Substitutions in a minibinder against a bacterial HPt domain

The target was a bacterial HPt domain-containing protein.

Target sequence: MVEEWMAGNGPRYQFDPAALERNLSGFDDAARRAMLDDLVDELRDRAEAITVAAGAGDREALALEAYALRSCAAICGARALIDLAESLGDKGGSRPGRPQELAKVARARVAETVRALELWRSGETERRPEEEC

Starting binder sequence: MEFLEEVVEALVNGDEERALELLREPLDGGISAEELKEAVEKYFFEAREEGISFSEDLSSPDERAALLAKIIALISIVERQRESEEEEEARR

Here is the predicted structure of the unmutated complex.
Amino acid sequence: MVEEWMAGNGPRYQFDPAALERNLSGFDDAARRAMLDDLVDELRDRAEAITVAAGAGDREALALEAYALRSCAAICGARALIDLAESLGDKGGSRPGRPQELAKVARARVAETVRALELWRSGETERRPEEEC
Amino acid sequence: MEFLEEVVEALVNGDEERALELLREPLDGGISAEELKEAVEKYFFEAREEGISFSEDLSSPDERAALLAKIIALISIVERQRESEEEEEARR
């Protein structure tokens, strides 16, 4: 259980379906799909922008892009990404190489979150709320 | 900006259709979707520490961040709707 919790916490903390459903509440199916498409695109775009800003040593751009990543992470409850984005935005005076290290982790975590969102979306399309299916 | 206050109020009240209508207005007025997204992003970024003065319900940093992502997604939806309408009119 502890091993499953620790390994599963990484993947399971990629996003929180309950948080995502709350933030998509009130939108019809077409709008929800479009919002999810945008979320996936934004996650990828922000990870790329963070990598560029970290490599350039551009602390202002890094702070802005980290906040944008935090925004995407918050809508889907991706706690691992929220914490990572805070580290990127808060620790501008960190040891040399730390922003680049965190940017690499962010790309990996975003890829994991995107995969989890796509799998969840596939299951939502099949719908399981009626137990008899 | 007063426009953004109306959008946030509509979303807090659960009036998603009104929020979409409000976001469409500047796009119809000639502002690009990218320009609008950048303006909204800058507003939330600059307010990230102090909070958003027109809504005490948004005192949580996570809720403010989530709201930004929601507005960005809604702008994309409106842009796609506008592009679809233009393509239908141009169809032969």
């Amino acid at each position: 259980m502890v091993e499953e919790w620790m390994a599963g916490n990484g993947p399971r903390y990629q996003f929180d379906p309950a948080a995502l459903e709350r933030n998509l509440s009130g939108f019809d199916d077409a709008a929800r799909r479009a919002m999810l498409d945008d979320l996936v695109d934004e996650l990828r775009d922000r990870a790329e922008a963070i990598t560029v800003a970290a490599g350039a040593g551009d602390r202002e751009a890094l702070a802005l892009e980290a906040y944008a990543l935090r925004s995407c992470a918050a809508i889907c409850g991706a706690r691992a990404l929220i914490d990572l984005a805070e580290s990127l935005g808060d620790k501008g005076g960190s040891r040399p190489g730390r922003p680049q290290e965190l940017a690499k982790v962010a790309r990996a975590r975003v890829a994991e979150t995107v995969r989890a969102l796509e799998l969840w979306r596939s299951g939502e399309t099949e719908r399981r709320p009626e137990e008899e299916c | 900006m007063e426009f953004l206050e109306e959008v946030v109020e509509a979303l807090v009240n659960g009036d998603e259709e009104r929020a979409l209508e409000l976001l469409r207005e500047p796009l119809d007025g000639g502002i690009s979707a990218e320009e609008l997204k950048e303006a909204v992003e800058k507003y939330f970024f600059e307010a990230r520490e102090e909070g958003i003065s027109f809504s005490e319900d948004l005192s949580s940093p996570d809720e403010r961040a989530a709201l930004l992502a929601k507005i960005i997604a809604l702008i994309s939806i409106v842009e796609r709707q506008r592009e679809s309408e233009e393509e239908e009119e141009a169809r032969r």

All structures and binding effects described here were predicted by computation, and none was measured.

The first candidate carried L68S and was predicted to bind as well as the starting design, which remained the reference. On binder helix 4, L68 had rested against target Y67 and S71, whereas serine only grazed S71. Binder F44 came against Y67, perhaps making up for the missing leucine.

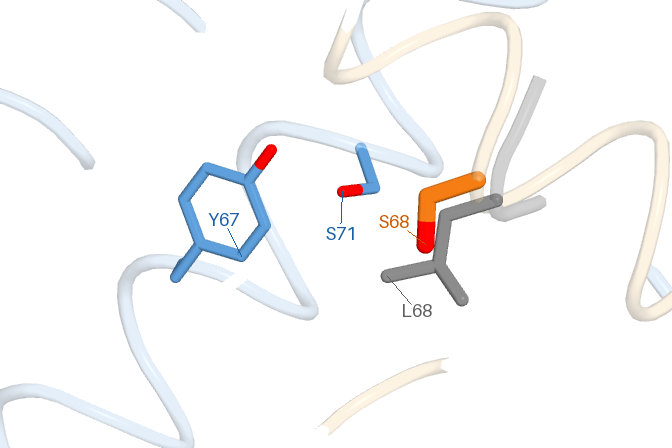
L68S beside target Y67 and S71, with the old side chain in gray, the new one in orange and target residues in blue. Only one of the repeated predictions is pictured each time, with dashes for its possible hydrogen bonds; a bond that most other predictions lack is treated as absent in the text.

A69L with L74M gave a much worse predicted binder, with no reliable pose. In the reference, these helix 4 residues had met separate patches: A69 lay against target S71 and I75, its backbone hydrogen-bonded to S71, and L74 against target F27 and M35. Leucine may have crowded the alanine's space, but the two effects could not be separated.

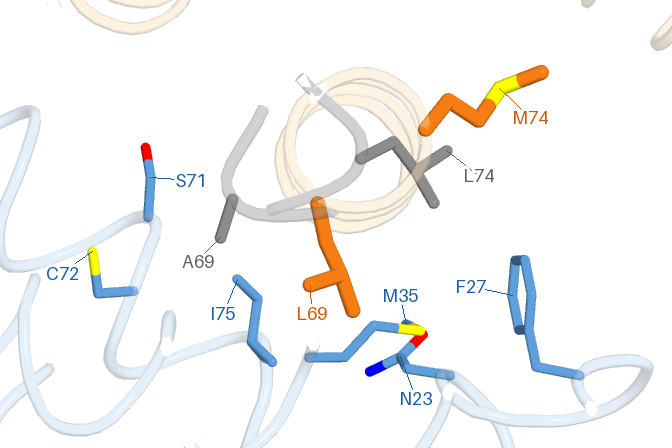
A69L and L74M with target N23, F27, M35, S71, C72 and I75.

The next change was L74N alone, and the predicted hold on the target became far looser. The model could not place this binder with confidence. A polar amide was probably a poor replacement for leucine beside the nonpolar target residues F27 and M35.

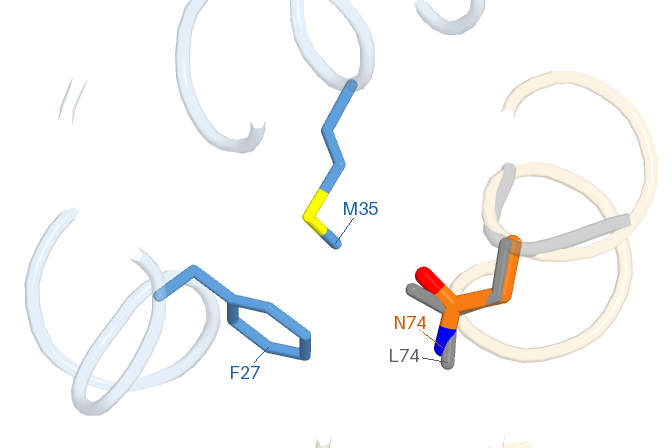
L74N laid onto the earlier design's pose, with target F27 and M35.

Given K70R, predicted binding dropped steeply, and no dependable pose emerged. From binder helix 4, K70 had lain along target N23 and F27 and hydrogen-bonded to the N23 backbone. Arginine kept the positive charge, so its broader tip may have been the difficulty.

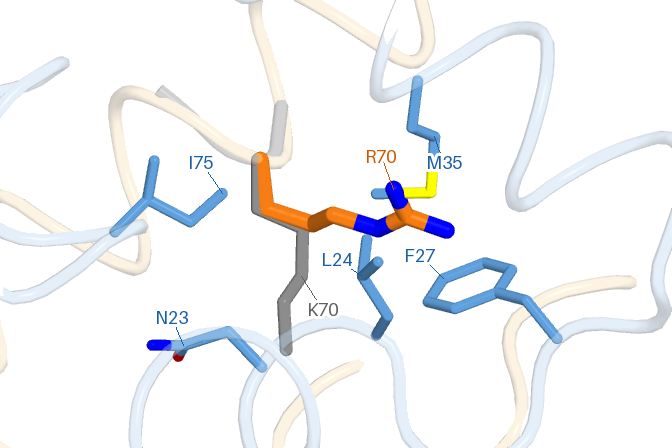
K70R laid onto the earlier design's pose, with target N23, L24, F27, M35 and I75.

Put simply, R48K with A69V made the binder stick much less tightly in the prediction, leaving its position uncertain. R48, on binder helix 3, had leaned on target Y67. Branched valine might not have fitted where A69 approached target S71 and I75, although the lysine could also have contributed.

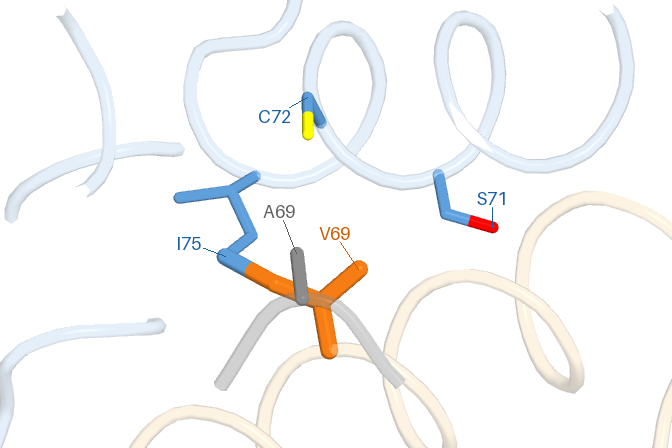
A69V with target S71, C72 and I75.

With L68I and R80W, the candidate ranked below the reference in predicted binding. Isoleucine kept the leucine's contacts with target Y67 and S71. Farther along binder helix 4, R80 had only skimmed an acidic stretch including target D38, while tryptophan settled against target A30, A31 and A34. Binder A65 lost its backbone hydrogen bond to S71, so the new packing may have come at the cost of fit elsewhere.

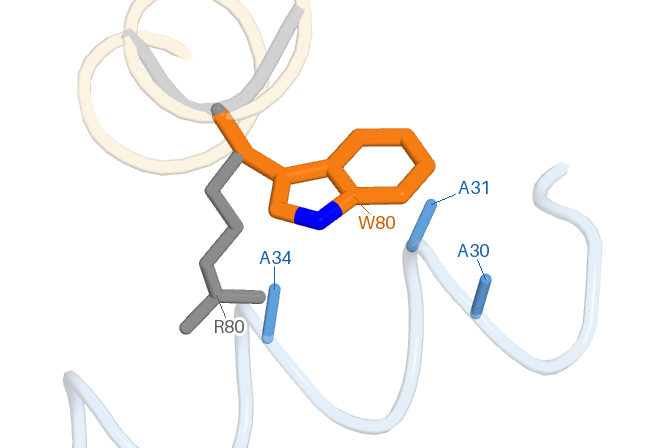
R80W with target A30, A31 and A34, with the old binder laid onto the new pose.

When F44W was made, the binder was predicted to bind worse. On binder helix 3, F44 had hardly reached target Y67, and the larger ring now rested on it. However, binder A65 lost contact with Y67, and binder L74 with target M35. The tryptophan may have displaced useful packing as it added its own.

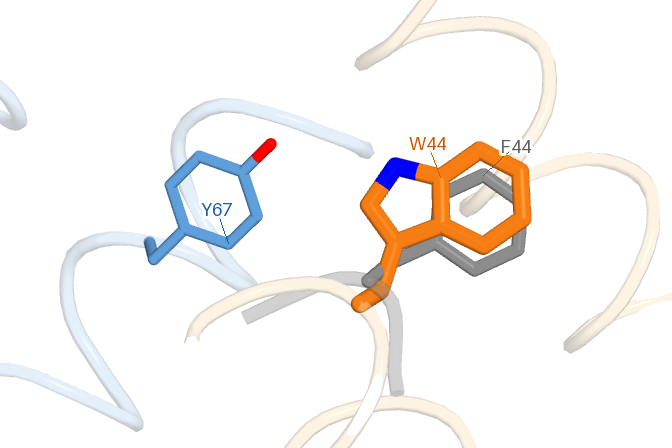
F44W beside target Y67.

I72D produced a far weaker predicted binder, without a trustworthy pose. I72, on binder helix 4, had sat against target E42, with target D38 nearby. Aspartate removed nonpolar surface and brought a negative charge toward these acids, which probably repelled it.

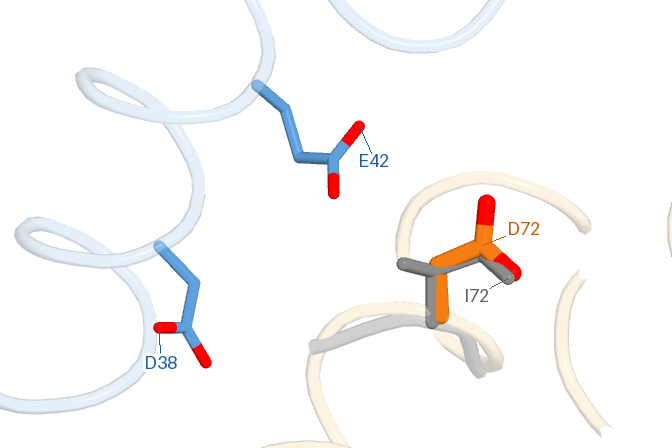
I72D with target D38 and E42.

The next candidate combined L11V and K37H, and its predicted grip was much looser. No convincing pose was found. L11, on binder helix 1, had made no lasting target contact, and K37, on helix 3, had only brushed target D38 and E42. Such sparse contacts did not explain the result, though weaker internal packing or the loss of a positive charge was possible.

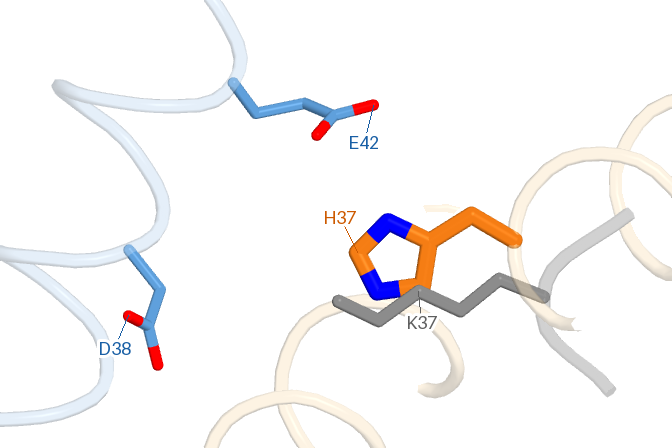
K37H with target D38 and E42.

Predicted binding fell with F45L and S76Q. On binder helix 3, F45 had covered target A63, L64 and Y67, but leucine kept no steady contact. On helix 4, S76 had hydrogen-bonded to target D38, which the longer glutamine scarcely met. Either loss could have accounted for the decline.

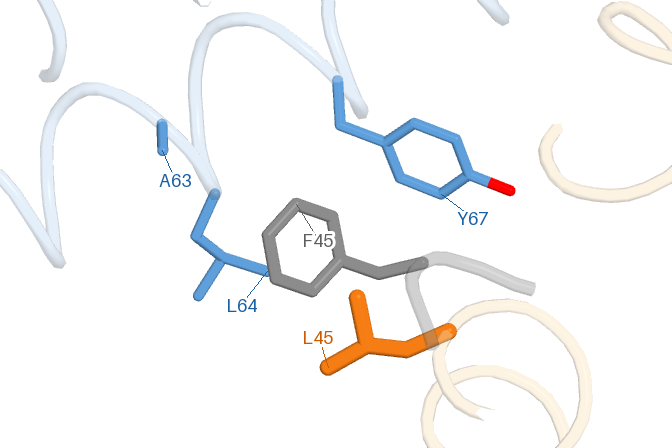
F45L with target A63, L64 and Y67.

In short, E16W made the binder stick more tightly in the prediction, and this candidate became the reference. From binder helix 2, E16 had touched G26 and F27 in a target loop. Tryptophan kept those contacts, extended to target D28 and A31, and hydrogen-bonded to the G26 backbone. The gain could have come from that bond, the wider packing or the removal of a negative charge near D28.

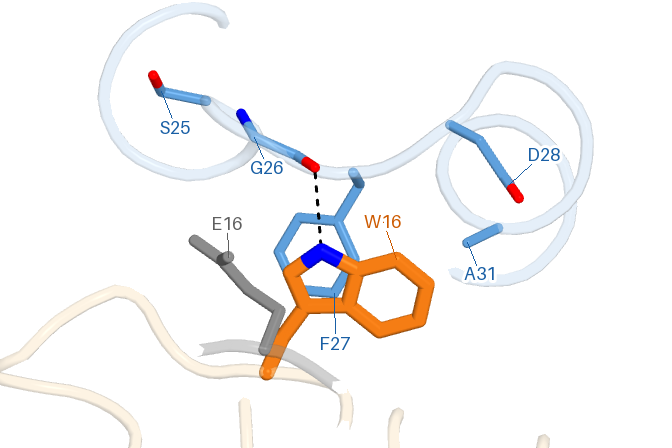
E16W with target S25, G26, F27, D28 and A31.

With R48M and A69L added, the candidate ranked far below the new reference as a predicted binder. Methionine lay on target Y67, as arginine had. Leucine retained the alanine's contacts with target S71, C72 and I75 and also reached target L39 and E42. Meanwhile, binder A66, L68 and I72 lost contact with target A74, A68 and E42, respectively. This suggested that extra bulk at position 69 had unseated helix 4, though the substitution was not tested alone.

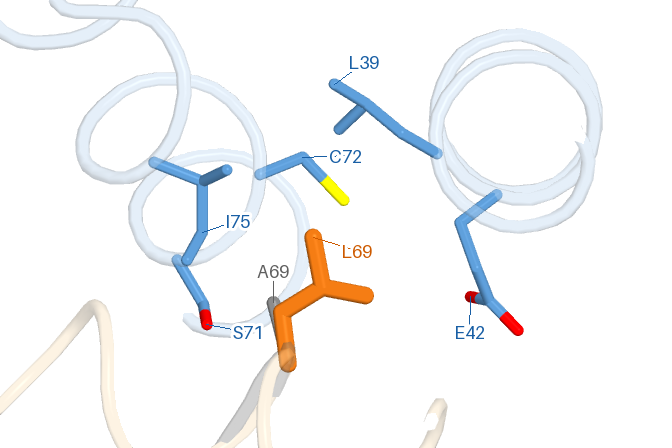
A69L with target L39, E42, S71, C72 and I75.

When W16R and F45L were made together, the binder was expected to bind much worse. Arginine still touched target G26 and F27, but lost D28 and A31 and shifted the hydrogen bond to the backbone of target S25. Leucine kept only target L64 from the patch that F45 had covered. Both sites lost contacts, so neither could be blamed alone.

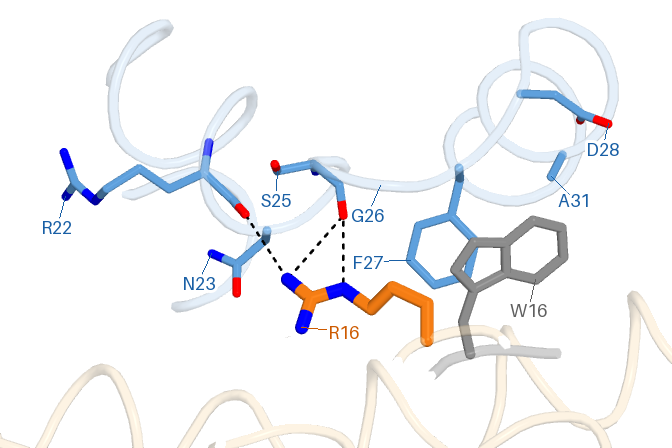
W16R with target R22, N23, S25, G26, F27, D28 and A31.

E41R with R48H gave a better predicted binder, which became the reference. On binder helix 3, E41 had formed a salt bridge with target R46. Arginine paired with target E42 instead, although it remained near the like-charged R46. Histidine preserved the contact of position 48 with target Y67, and binder A65 regained its own contact with that ring. The new charge pairing was a plausible source of the gain, but the histidine might have shared in it.

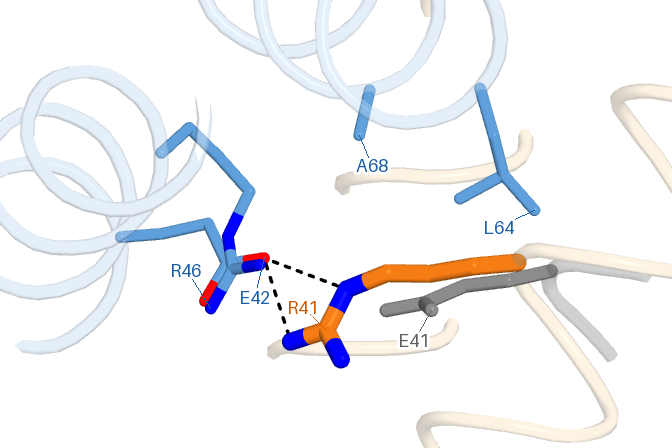
E41R with target E42, R46, L64 and A68.

The next change was F45Y with L68Q, and the predicted hold was neither tighter nor looser, so the reference stood. Tyrosine stayed on target A63 and L64 and added hydrogen bonds to target E60 and K91. Glutamine kept the leucine's contacts with target A68 and S71. Both residues left target Y67, so the new polar bonds may simply have offset lost packing.

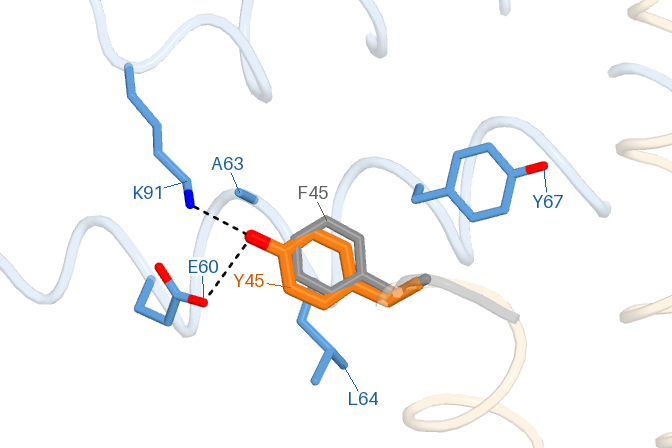
F45Y with target E60, A63, L64, Y67 and K91.

Given L68V, predicted binding stayed about level, and the substitution was not kept. The shorter valine touched target S71 but no longer reached target Y67 or A68, while binder D62 gained a salt bridge with target R70. As with serine earlier, shrinking this side chain appeared to cost little.

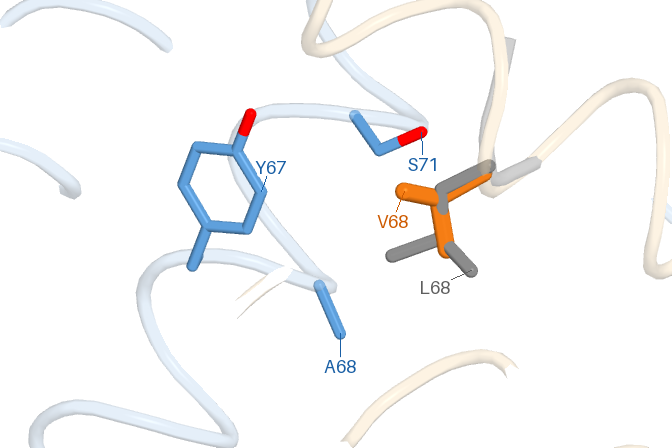
L68V with target Y67, A68 and S71.

Put simply, W16N left the binder sticking about as before in the prediction, and the reference was unchanged. Asparagine gave up target D28 and A31 but kept the contact with F27 and the hydrogen bond to the G26 backbone. Binder L74 also returned to target F27 and M35. A large ring thus seemed dispensable at position 16, and the shared hydrogen bond or the absence of glutamate may have mattered more.

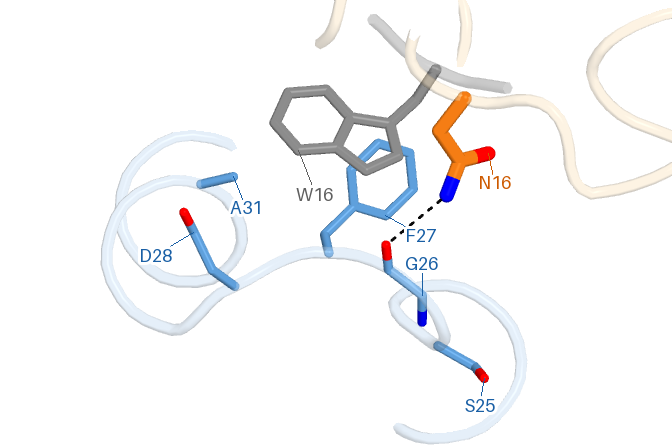
W16N with target S25, G26, F27, D28 and A31.

The best design overall carried E16W, E41R and R48H. It had a confidently modelled interface and was predicted to bind far better than the starting design.

Final binder sequence: MEFLEEVVEALVNGDWERALELLREPLDGGISAEELKEAVRKYFFEAHEEGISFSEDLSSPDERAALLAKIIALISIVERQRESEEEEEARR

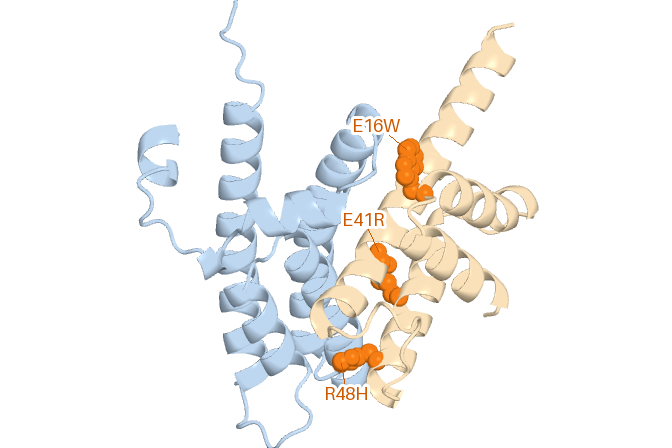
The whole final complex, with the target in pale blue, the binder in pale orange and the side chains that differ from the start as orange spheres.

For this target, the predictions favored a binder with helix 4 seated closely against it. Small A65 and A69 made backbone hydrogen bonds to target S71, A73 lay against target M35 and D38, and S76 hydrogen-bonded to D38. Every candidate that enlarged position 69 fared much worse, though each carried another substitution. Lysine was preferred to arginine at binder position 70, isoleucine to aspartate at 72, and leucine to asparagine at 74, even though I72 and L74 were not prominent contacts in the final model. Position 68 tolerated smaller or polar side chains.

Beyond that helix, the predictions favored an uncharged residue at binder position 16 able to hydrogen-bond to the target G26 backbone, either tryptophan or asparagine. They also favored an aromatic ring at 45 over target A63 and L64, and the combination of arginine at 41, facing target E42, with histidine at 48, resting on target Y67. They argued against an acid facing target D38 and E42, and against added bulk, such as tryptophan at binder position 44, that won local contacts while disturbing those of helix 4.